Client: The target is ribonuclease VapC from Gammaproteobacteria: MKVAVDSSILVAALLPHEDGHQACVALLEQSSHVTAWPHVMSETFSSLTGGRHGWRAKPNQASQLIDDLLPQLSFTELTATDMSAALREAHLVGVRGGAIYDYLHLVAAKKAGAEAFYTLNSRHFAAVARAGDPHILSPESSL

The starting minibinder is: GSARVRRALDEAGFDLLSGESYAFAVDRLSEFMPVIDRTPNEQFDLYFELYKKYKGKERKVLNRVYALFSRVAQEERERNQ

Folding the sequences together gives this model.
């Protein structure tokens, strides 16, 4: 079963003190095929270095943590044509501003043929989901 | 002081760690105890050095033990504020 993930899954898997850490680690280890849109790496880097929760990883620390995740993931690219087509349809779900990135995560997940899209932010993705998108799930629901 | 920190560790589940995790933590207390009195940035720098040192199965054990010490450190900061 192919599943897709967003950056919230990756950040929690990397940080042992974060809520959902063990569930996200288990998701990445137990799934036979985990895919993500490559933008997830930039989002993870931003989250680790940006000073959330009162601390910051240094850039080289963040890059090493992300590099260690790469063997557990495959990536689904969006070409310029894929992006253009997705943007033409964004109005149908009312996407504005920064919500475009969540929408594009779902576009990539559907392109990959993922059956589920895992996130710790399921309401954000539900708000921009299209008919026929992967099921939006939280990793903690599998206990 | 020291008794309070030990009680906090037990309440966070230190005595309930599996045998492998317990042994790992006890053998390395000098590496984990500093987490408790560090600032959040210093805690992350310390974690990252341990992360580089322990790989594979040991990294999973490191992560469980670190999460416990990190939780106690956060509780101690909140109590002292």
């Amino acid at each position: 079963m192919k599943v897709a993930v967003d950056s919230s899954i990756l950040v929690a898997a990397l940080l042992p003190h974060e809520d959902g850490h063990q569930a996200c680690v288990a998701l990445l280890e137990q799934s036979s095929h985990v895919t993500a849109w490559p933008h997830v790496m930039s989002e993870t880097f931003s989250s680790l270095t940006g000073g959330r929760h009162g601390w910051r990883a240094k850039p080289n620390q963040a890059s090493q943590l992300i590099d260690d995740l790469l063997p557990q993931l495959s990536f689904t690219e969006l070409t310029a044509t894929d992006m253009s087509a997705a943007l033409r349809e964004a109005h149908l779900v009312g996407v504005r501003g920064g919500a475009i990135y969540d929408y594009l995560h779902l576009v990539a997940a559907k392109k990959a043929g993922a059956e589920a899209f895992y996130t710790l932010n399921s309401r954000h993705f539900a708000a921009v989901a299209r008919a026929g998108d992967p099921h939006i799930l939280s990793p903690e629901s599998s206990l | 002081g020291s008794a309070r920190v030990r009680r906090a560790l037990d309440e966070a589940g230190f005595d309930l760690l599996s045998g492998e995790s317990y042994a790992f933590a006890v053998d390395r207390l000098s590496e984990f105890m500093p987490v408790i009195d560090r600032t959040p940035n210093e805690q992350f720098d310390l974690y990252f050095e341990l992360y580089k040192k322990y790989k594979g199965k040991e990294r999973k054990v490191l992560n469980r033990v670190y999460a416990l010490f990190s939780r106690v450190a956060q509780e101690e900061r909140e109590r002292n504020q």

Consultant: All structures and binding effects here are computed estimates that experiments would have to confirm.

Client: The first candidate has Y47L and N63Y, at binder residues that both rest against the target's P16. Does it bind more tightly or more loosely than the start?

Consultant: Far more loosely, by prediction, with no reliable bound structure. Leucine may cover the proline less well than an aromatic ring, or tyrosine may fit poorly at 63. The start remains the working design.

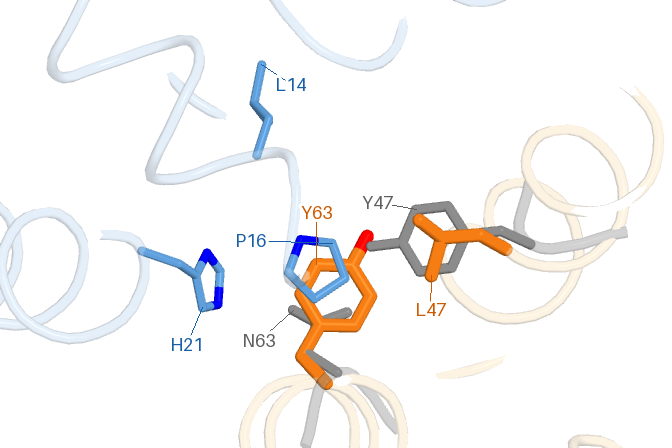
N63Y and Y47L near target L14, P16 and H21, with old side chains gray, new ones orange and target residues blue. Here and below, any dashes link polar atoms that lie close in one sampled model; the description keeps to bonds found in a majority of the models.

Client: Categorise Y51V with R64A and A67I. Binder Y51 packs against target L65 and D68 and hydrogen-bonds to D68, while R64 grazes target Q22 and A67 meets P16.

Consultant: Strongly affinity-reducing in the model, which cannot place the binder confidently. Valine cannot replace the tyrosine's hydrogen bond, and isoleucine might crowd P16. We keep none of them.

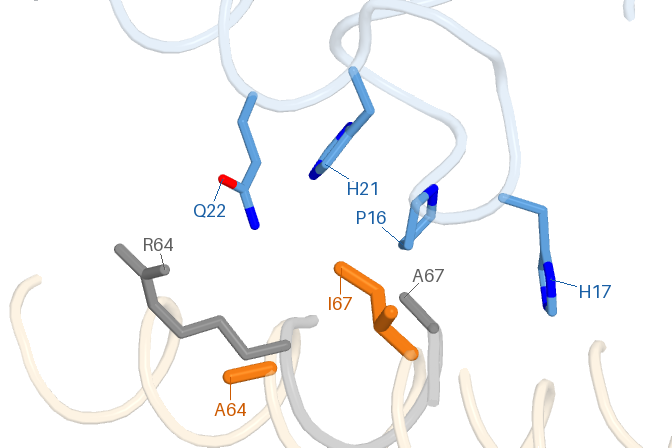
A67I and R64A beside target P16, H17, H21 and Q22.

Client: How would you describe the impact of K52L with N63W? Binder K52 only brushes target Q64, and N63 lies against P16.

Consultant: Positive, most likely, and this becomes the working design. L52 still just brushes Q64, but W63 spreads across target P16, H21 and V25. That broader nonpolar contact could help, though the mutations are not separated. Binder K55 also gains a salt bridge to target D68, while P40 leaves target W55.

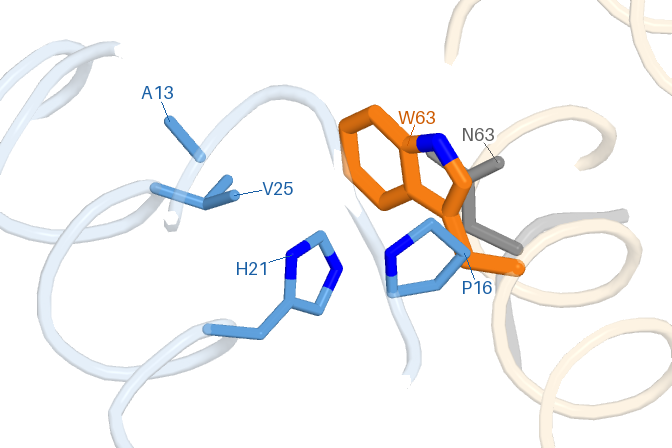
N63W with target A13, P16, H21 and V25.

Client: Where does A23D with W63N land relative to the working design? Binder A23 has no lasting target contact, and W63 has the ones you just described.

Consultant: On par, in the prediction, so the working design stands. D23 makes no steady contact, and N63 touches only P16. Binder F44 and Y66 pick up target H17, while F44 loses A57 and the K55 bridge goes. The tryptophan therefore seems dispensable, weakening it as the explanation for the previous gain.

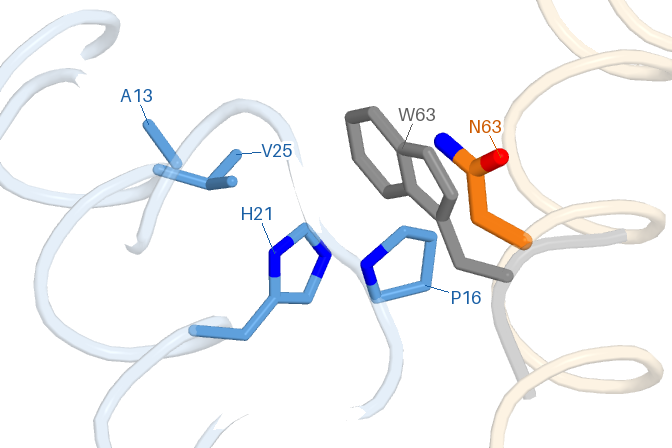
W63N with target A13, P16, H21 and V25.

Client: Is F44N with F48L a gain-of-affinity change? Binder F44 lies against target W55, A57 and Q61, and F48 against Q61, Q64 and L65.

Consultant: No, predicted affinity falls sharply and no convincing complex forms, so we drop both. The phenylalanines sit a helical turn apart, forming a continuous nonpolar ridge. A small polar residue and a smaller aliphatic one probably leave that surface poorly filled.

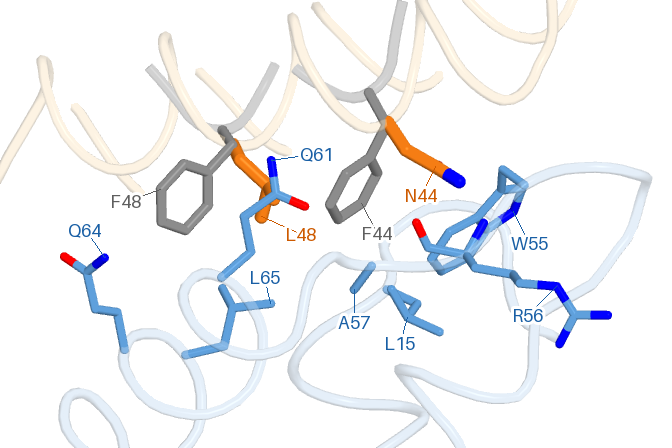
F44N and F48L, laid onto the earlier design's pose, with target L15, W55, Q61 and L65.

Client: Does Y66T with A67V bind more tightly or more loosely? Binder Y66 rests on target P16, and A67 now only skims P16 and H17.

Consultant: Much more loosely, the model suggests, with no dependable placement. Threonine lacks a flat face to lay against proline, and both new residues branch near the backbone, which helices tend to dislike. Neither is kept.

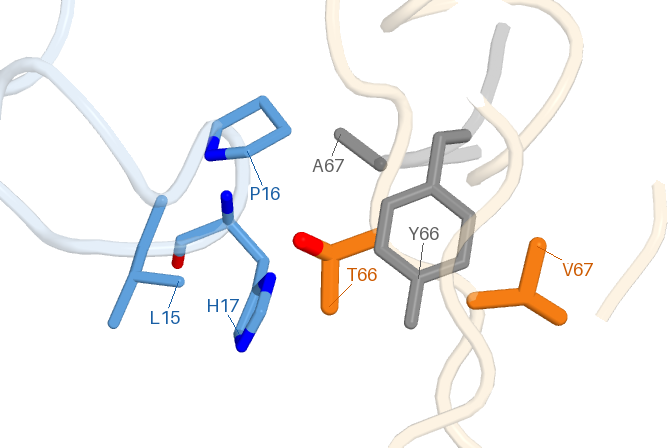
Y66T and A67V, laid onto the earlier design's pose, beside target L15, P16 and H17.

Client: Categorise F44L with F48P, replacing the binder rings that cover target W55, A57, Q61, Q64 and L65.

Consultant: Predicted to be heavily affinity-reducing, with the binding arrangement unresolved. Leucine keeps position 44 hydrophobic, but proline lacks the backbone NH needed mid-helix and may distort the binder's third helix. We discard the pair without learning whether L44 alone is tolerable.

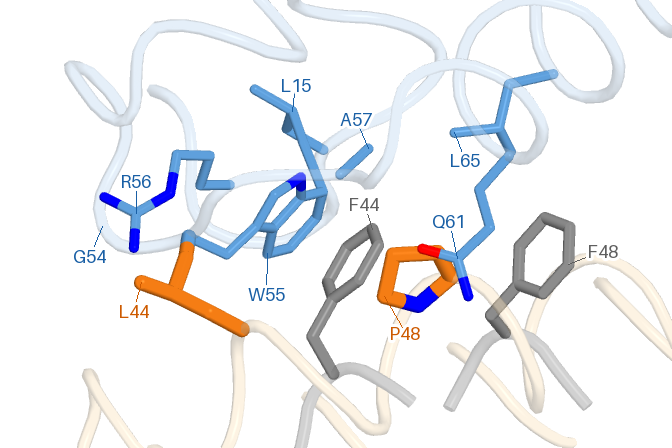
F44L and F48P facing target L15, W55, A57, Q61 and L65.

Client: What is the impact of N41D with W63N? Binder N41 packs against target W55 and hydrogen-bonds to the R56 backbone, while W63 covers P16, H21 and V25.

Consultant: Very negative, most likely, so both are set aside. D41 retains the hydrogen bond but loses W55, which binder P40 now touches. N63 keeps only P16, and the K55 bridge disappears. Since W63N seemed harmless alongside A23D, I suspect N41D, perhaps through its lost packing.

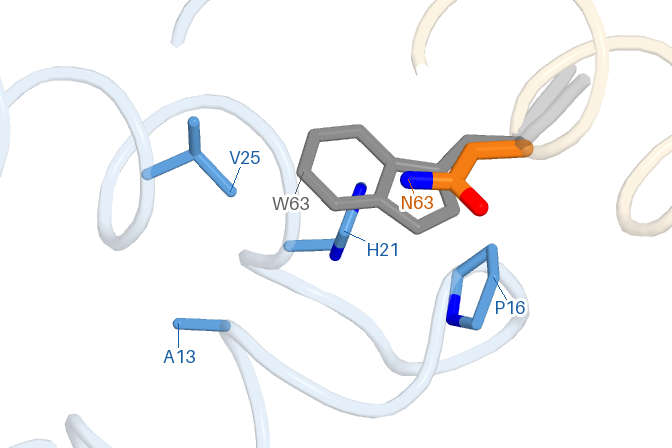
W63N near target A13, P16, H21 and V25.

Client: Where does D45M with R59L land? Binder D45 forms a salt bridge with target K58 and a hydrogen bond with Q61, and R59 pairs with target D68.

Consultant: Far below the working design in predicted binding, without a trustworthy complex. Nonpolar side chains can supply none of those bonds, which plausibly leaves the target's charges unpartnered. Both original residues stay.

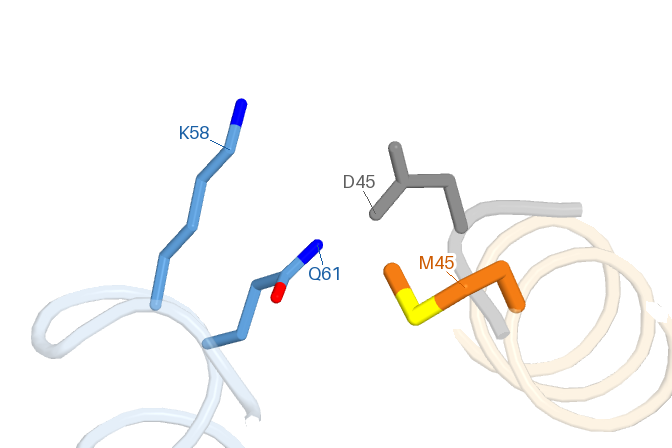
D45M beside target K58 and Q61.

Client: Is N41M with D45Q a gain in affinity? Binder N41 meets target W55 and R56, and D45 engages K58 and Q61.

Consultant: No, computed affinity drops steeply and the docking is uncertain, so neither carries forward. Glutamine can hydrogen-bond but has no charge to offer K58, while methionine gives up the polar group at 41. Either loss could be responsible.

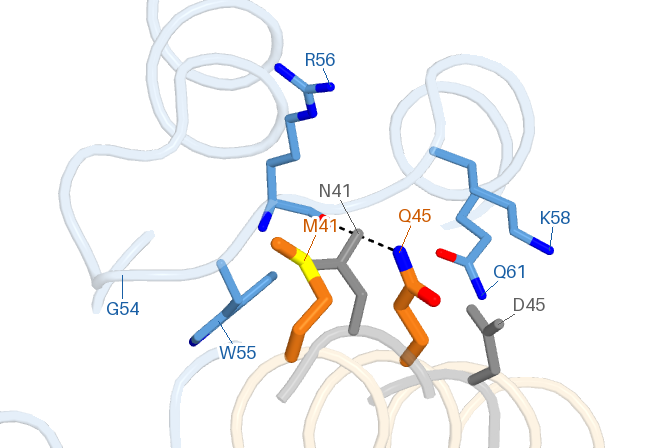
D45Q and N41M by target W55, R56, K58 and Q61.

Client: Does F48L with Y51H bind more tightly or more loosely? Both binder residues touch target L65, with F48 also on Q61 and Q64, and Y51 bonded to D68.

Consultant: Far more loosely, as modelled, and no clear bound position emerges. Shrinking both probably uncovers L65, and histidine may be too short to reach D68. The working design is unchanged.

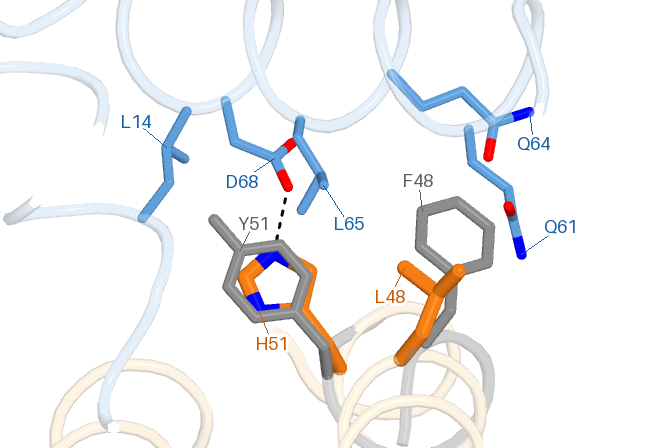
Y51H and F48L opposite target Q61, Q64, L65 and D68.

Client: Categorise D45E with Y47F and F48P. Binder D45 engages target K58 and Q61, Y47 touches P16, and F48 covers Q61, Q64 and L65.

Consultant: Severely affinity-reducing, by prediction, with no credible complex, so we retain none. D45E preserves the charge and Y47F the ring. The mid-helix proline is the likeliest culprit, and it obscures whether those milder mutations are acceptable.

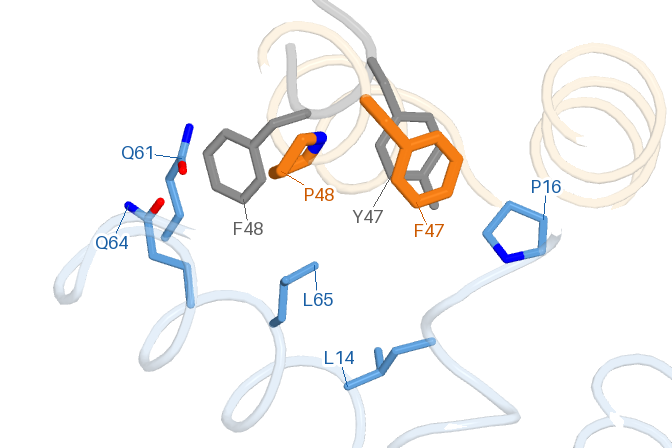
F48P and Y47F near target P16, Q61, Q64 and L65.

Client: How would you describe the impact of R59P with Y66F? Binder R59 bridges to target D68, and Y66 leans on P16.

Consultant: Strongly negative, most likely, and the model settles on no firm pose. Proline removes the charge and may disturb the binder's fourth helix. Y66F removes just a hydroxyl, but cannot be cleared on this evidence. Both are dropped.

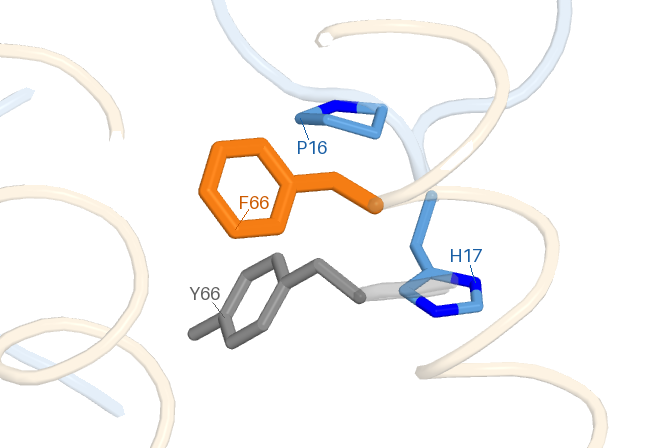
Y66F beside target P16 and H17.

Client: Where does G19P with Y51R and W63D land? Binder G19 makes no steady target contact, Y51 touches L65 and hydrogen-bonds to D68, and W63 spans P16, H21 and V25.

Consultant: Above the working design in the prediction, and it takes over that role. R51 still packs against L65 and now forms a salt bridge with D68. Arginine's long stem and charged tip plausibly suit this mixed patch better than valine or histidine.

D63 touches only P16, and P19 has no stable contact. Binder Y66 gains target H17, while F44 loses A57 and K55 releases D68. No single mutation can take the credit.

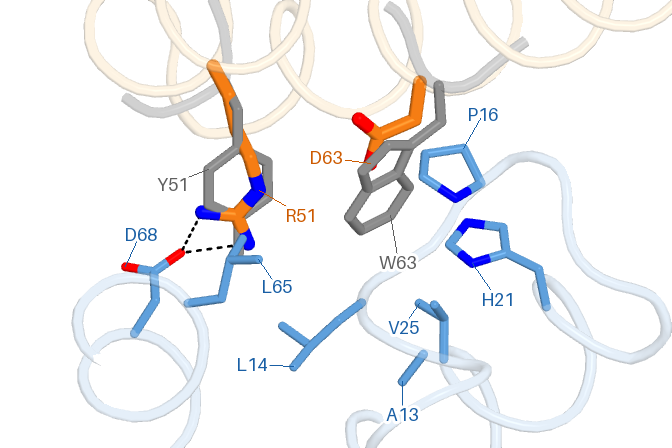
Y51R and W63D with target P16, H21, V25, L65 and D68.

Client: Is D45T with Y66L a gain in affinity? Binder D45 still engages target K58 and Q61, and Y66 now covers P16 and H17.

Consultant: No, a large loss is predicted, with no well-defined complex, so we keep neither. Threonine cannot pair charges with K58, and leucine may cover the target's loop less well than a ring.

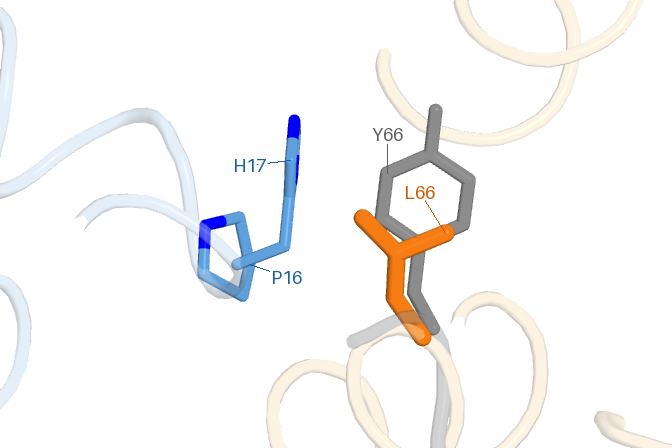
Y66L next to target P16 and H17.

Client: Does N41H with F48L bind more tightly or more loosely? Binder N41 contacts target W55 and the R56 backbone, and F48 contacts Q61, Q64 and L65.

Consultant: Much more loosely, by calculation, so the working design holds. H41 preserves the asparagine's contacts and adds packing against R56. L48 loses Q64, however, while binder F44 loses Q61 and D45 loses its bridge to K58. Every candidate containing F48L has fared badly, making it the stronger suspect.

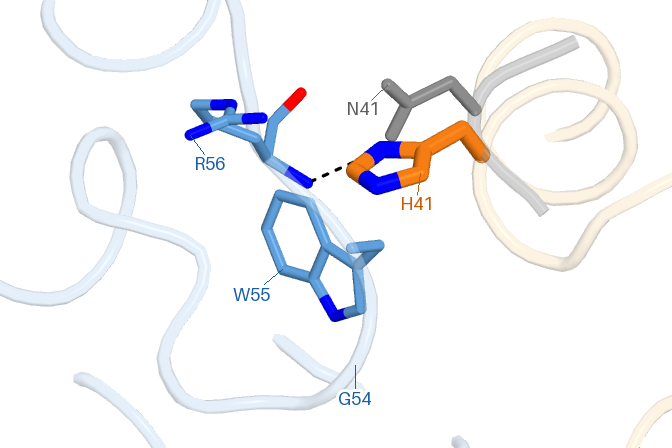
N41H beside target G54, W55 and R56.

Client: Categorise N41E with L52K. Binder N41 packs against target W55 and hydrogen-bonds to the R56 backbone, while L52 just grazes Q64.

Consultant: Affinity-enhancing, as predicted, and both join the working design. E41 gives up the hydrogen bond but stays against W55, which binder P40 also contacts again. K52 still only grazes Q64. Glutamate's extra length may preserve packing that aspartate lost, though the contacts do not clearly explain the gain or assign it to either mutation.

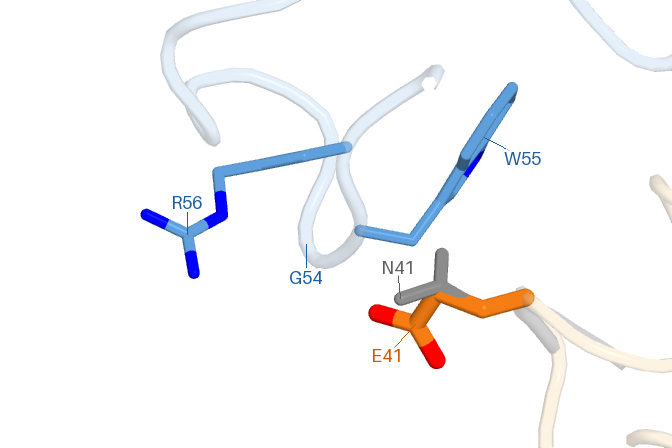
N41E beside target G54, W55 and R56.

Client: Which design is best overall?

Consultant: That last candidate, carrying G19P, N41E, Y51R and N63D relative to the start. It has a confidently modelled interface and far better predicted binding.

Its sequence is: GSARVRRALDEAGFDLLSPESYAFAVDRLSEFMPVIDRTPEEQFDLYFELRKKYKGKERKVLDRVYALFSRVAQEERERNQ

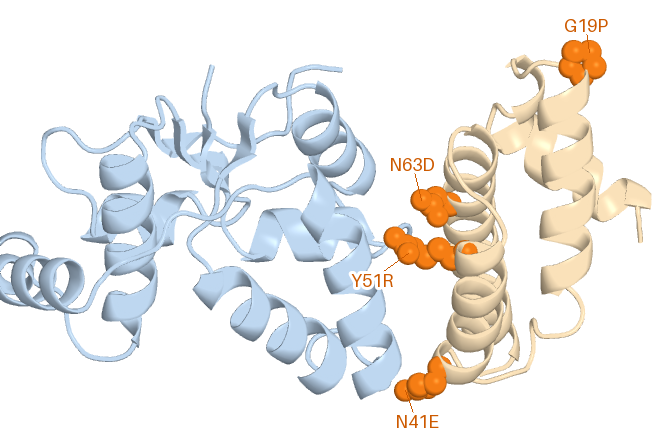
The final complex, with the target pale blue, the binder pale orange and side chains that differ from the start as orange spheres.

Client: What does this target want from a binder?

Consultant: The predictions favor large nonpolar side chains flanked by matched charges. Binder F44 and F48 together cover target L15, W55, Q61, Q64 and L65, with P40 and E41 also against W55. Y47 and Y66 lay aromatic rings on target P16, alongside a small A67. Position 63 accommodates asparagine, tryptophan or aspartate, so bulk there seems optional.

For charge pairing, they favor an acidic D45 opposite target K58, arginines at 51 and 59 opposite D68, and K60 opposite E29. They argue against shrinking the rings at 44, 47, 48 and 66, neutralising 45 or 59, enlarging 67, using aspartate at 41, or putting proline within the contact helices. These preferences are inferences, since every candidate combines mutations.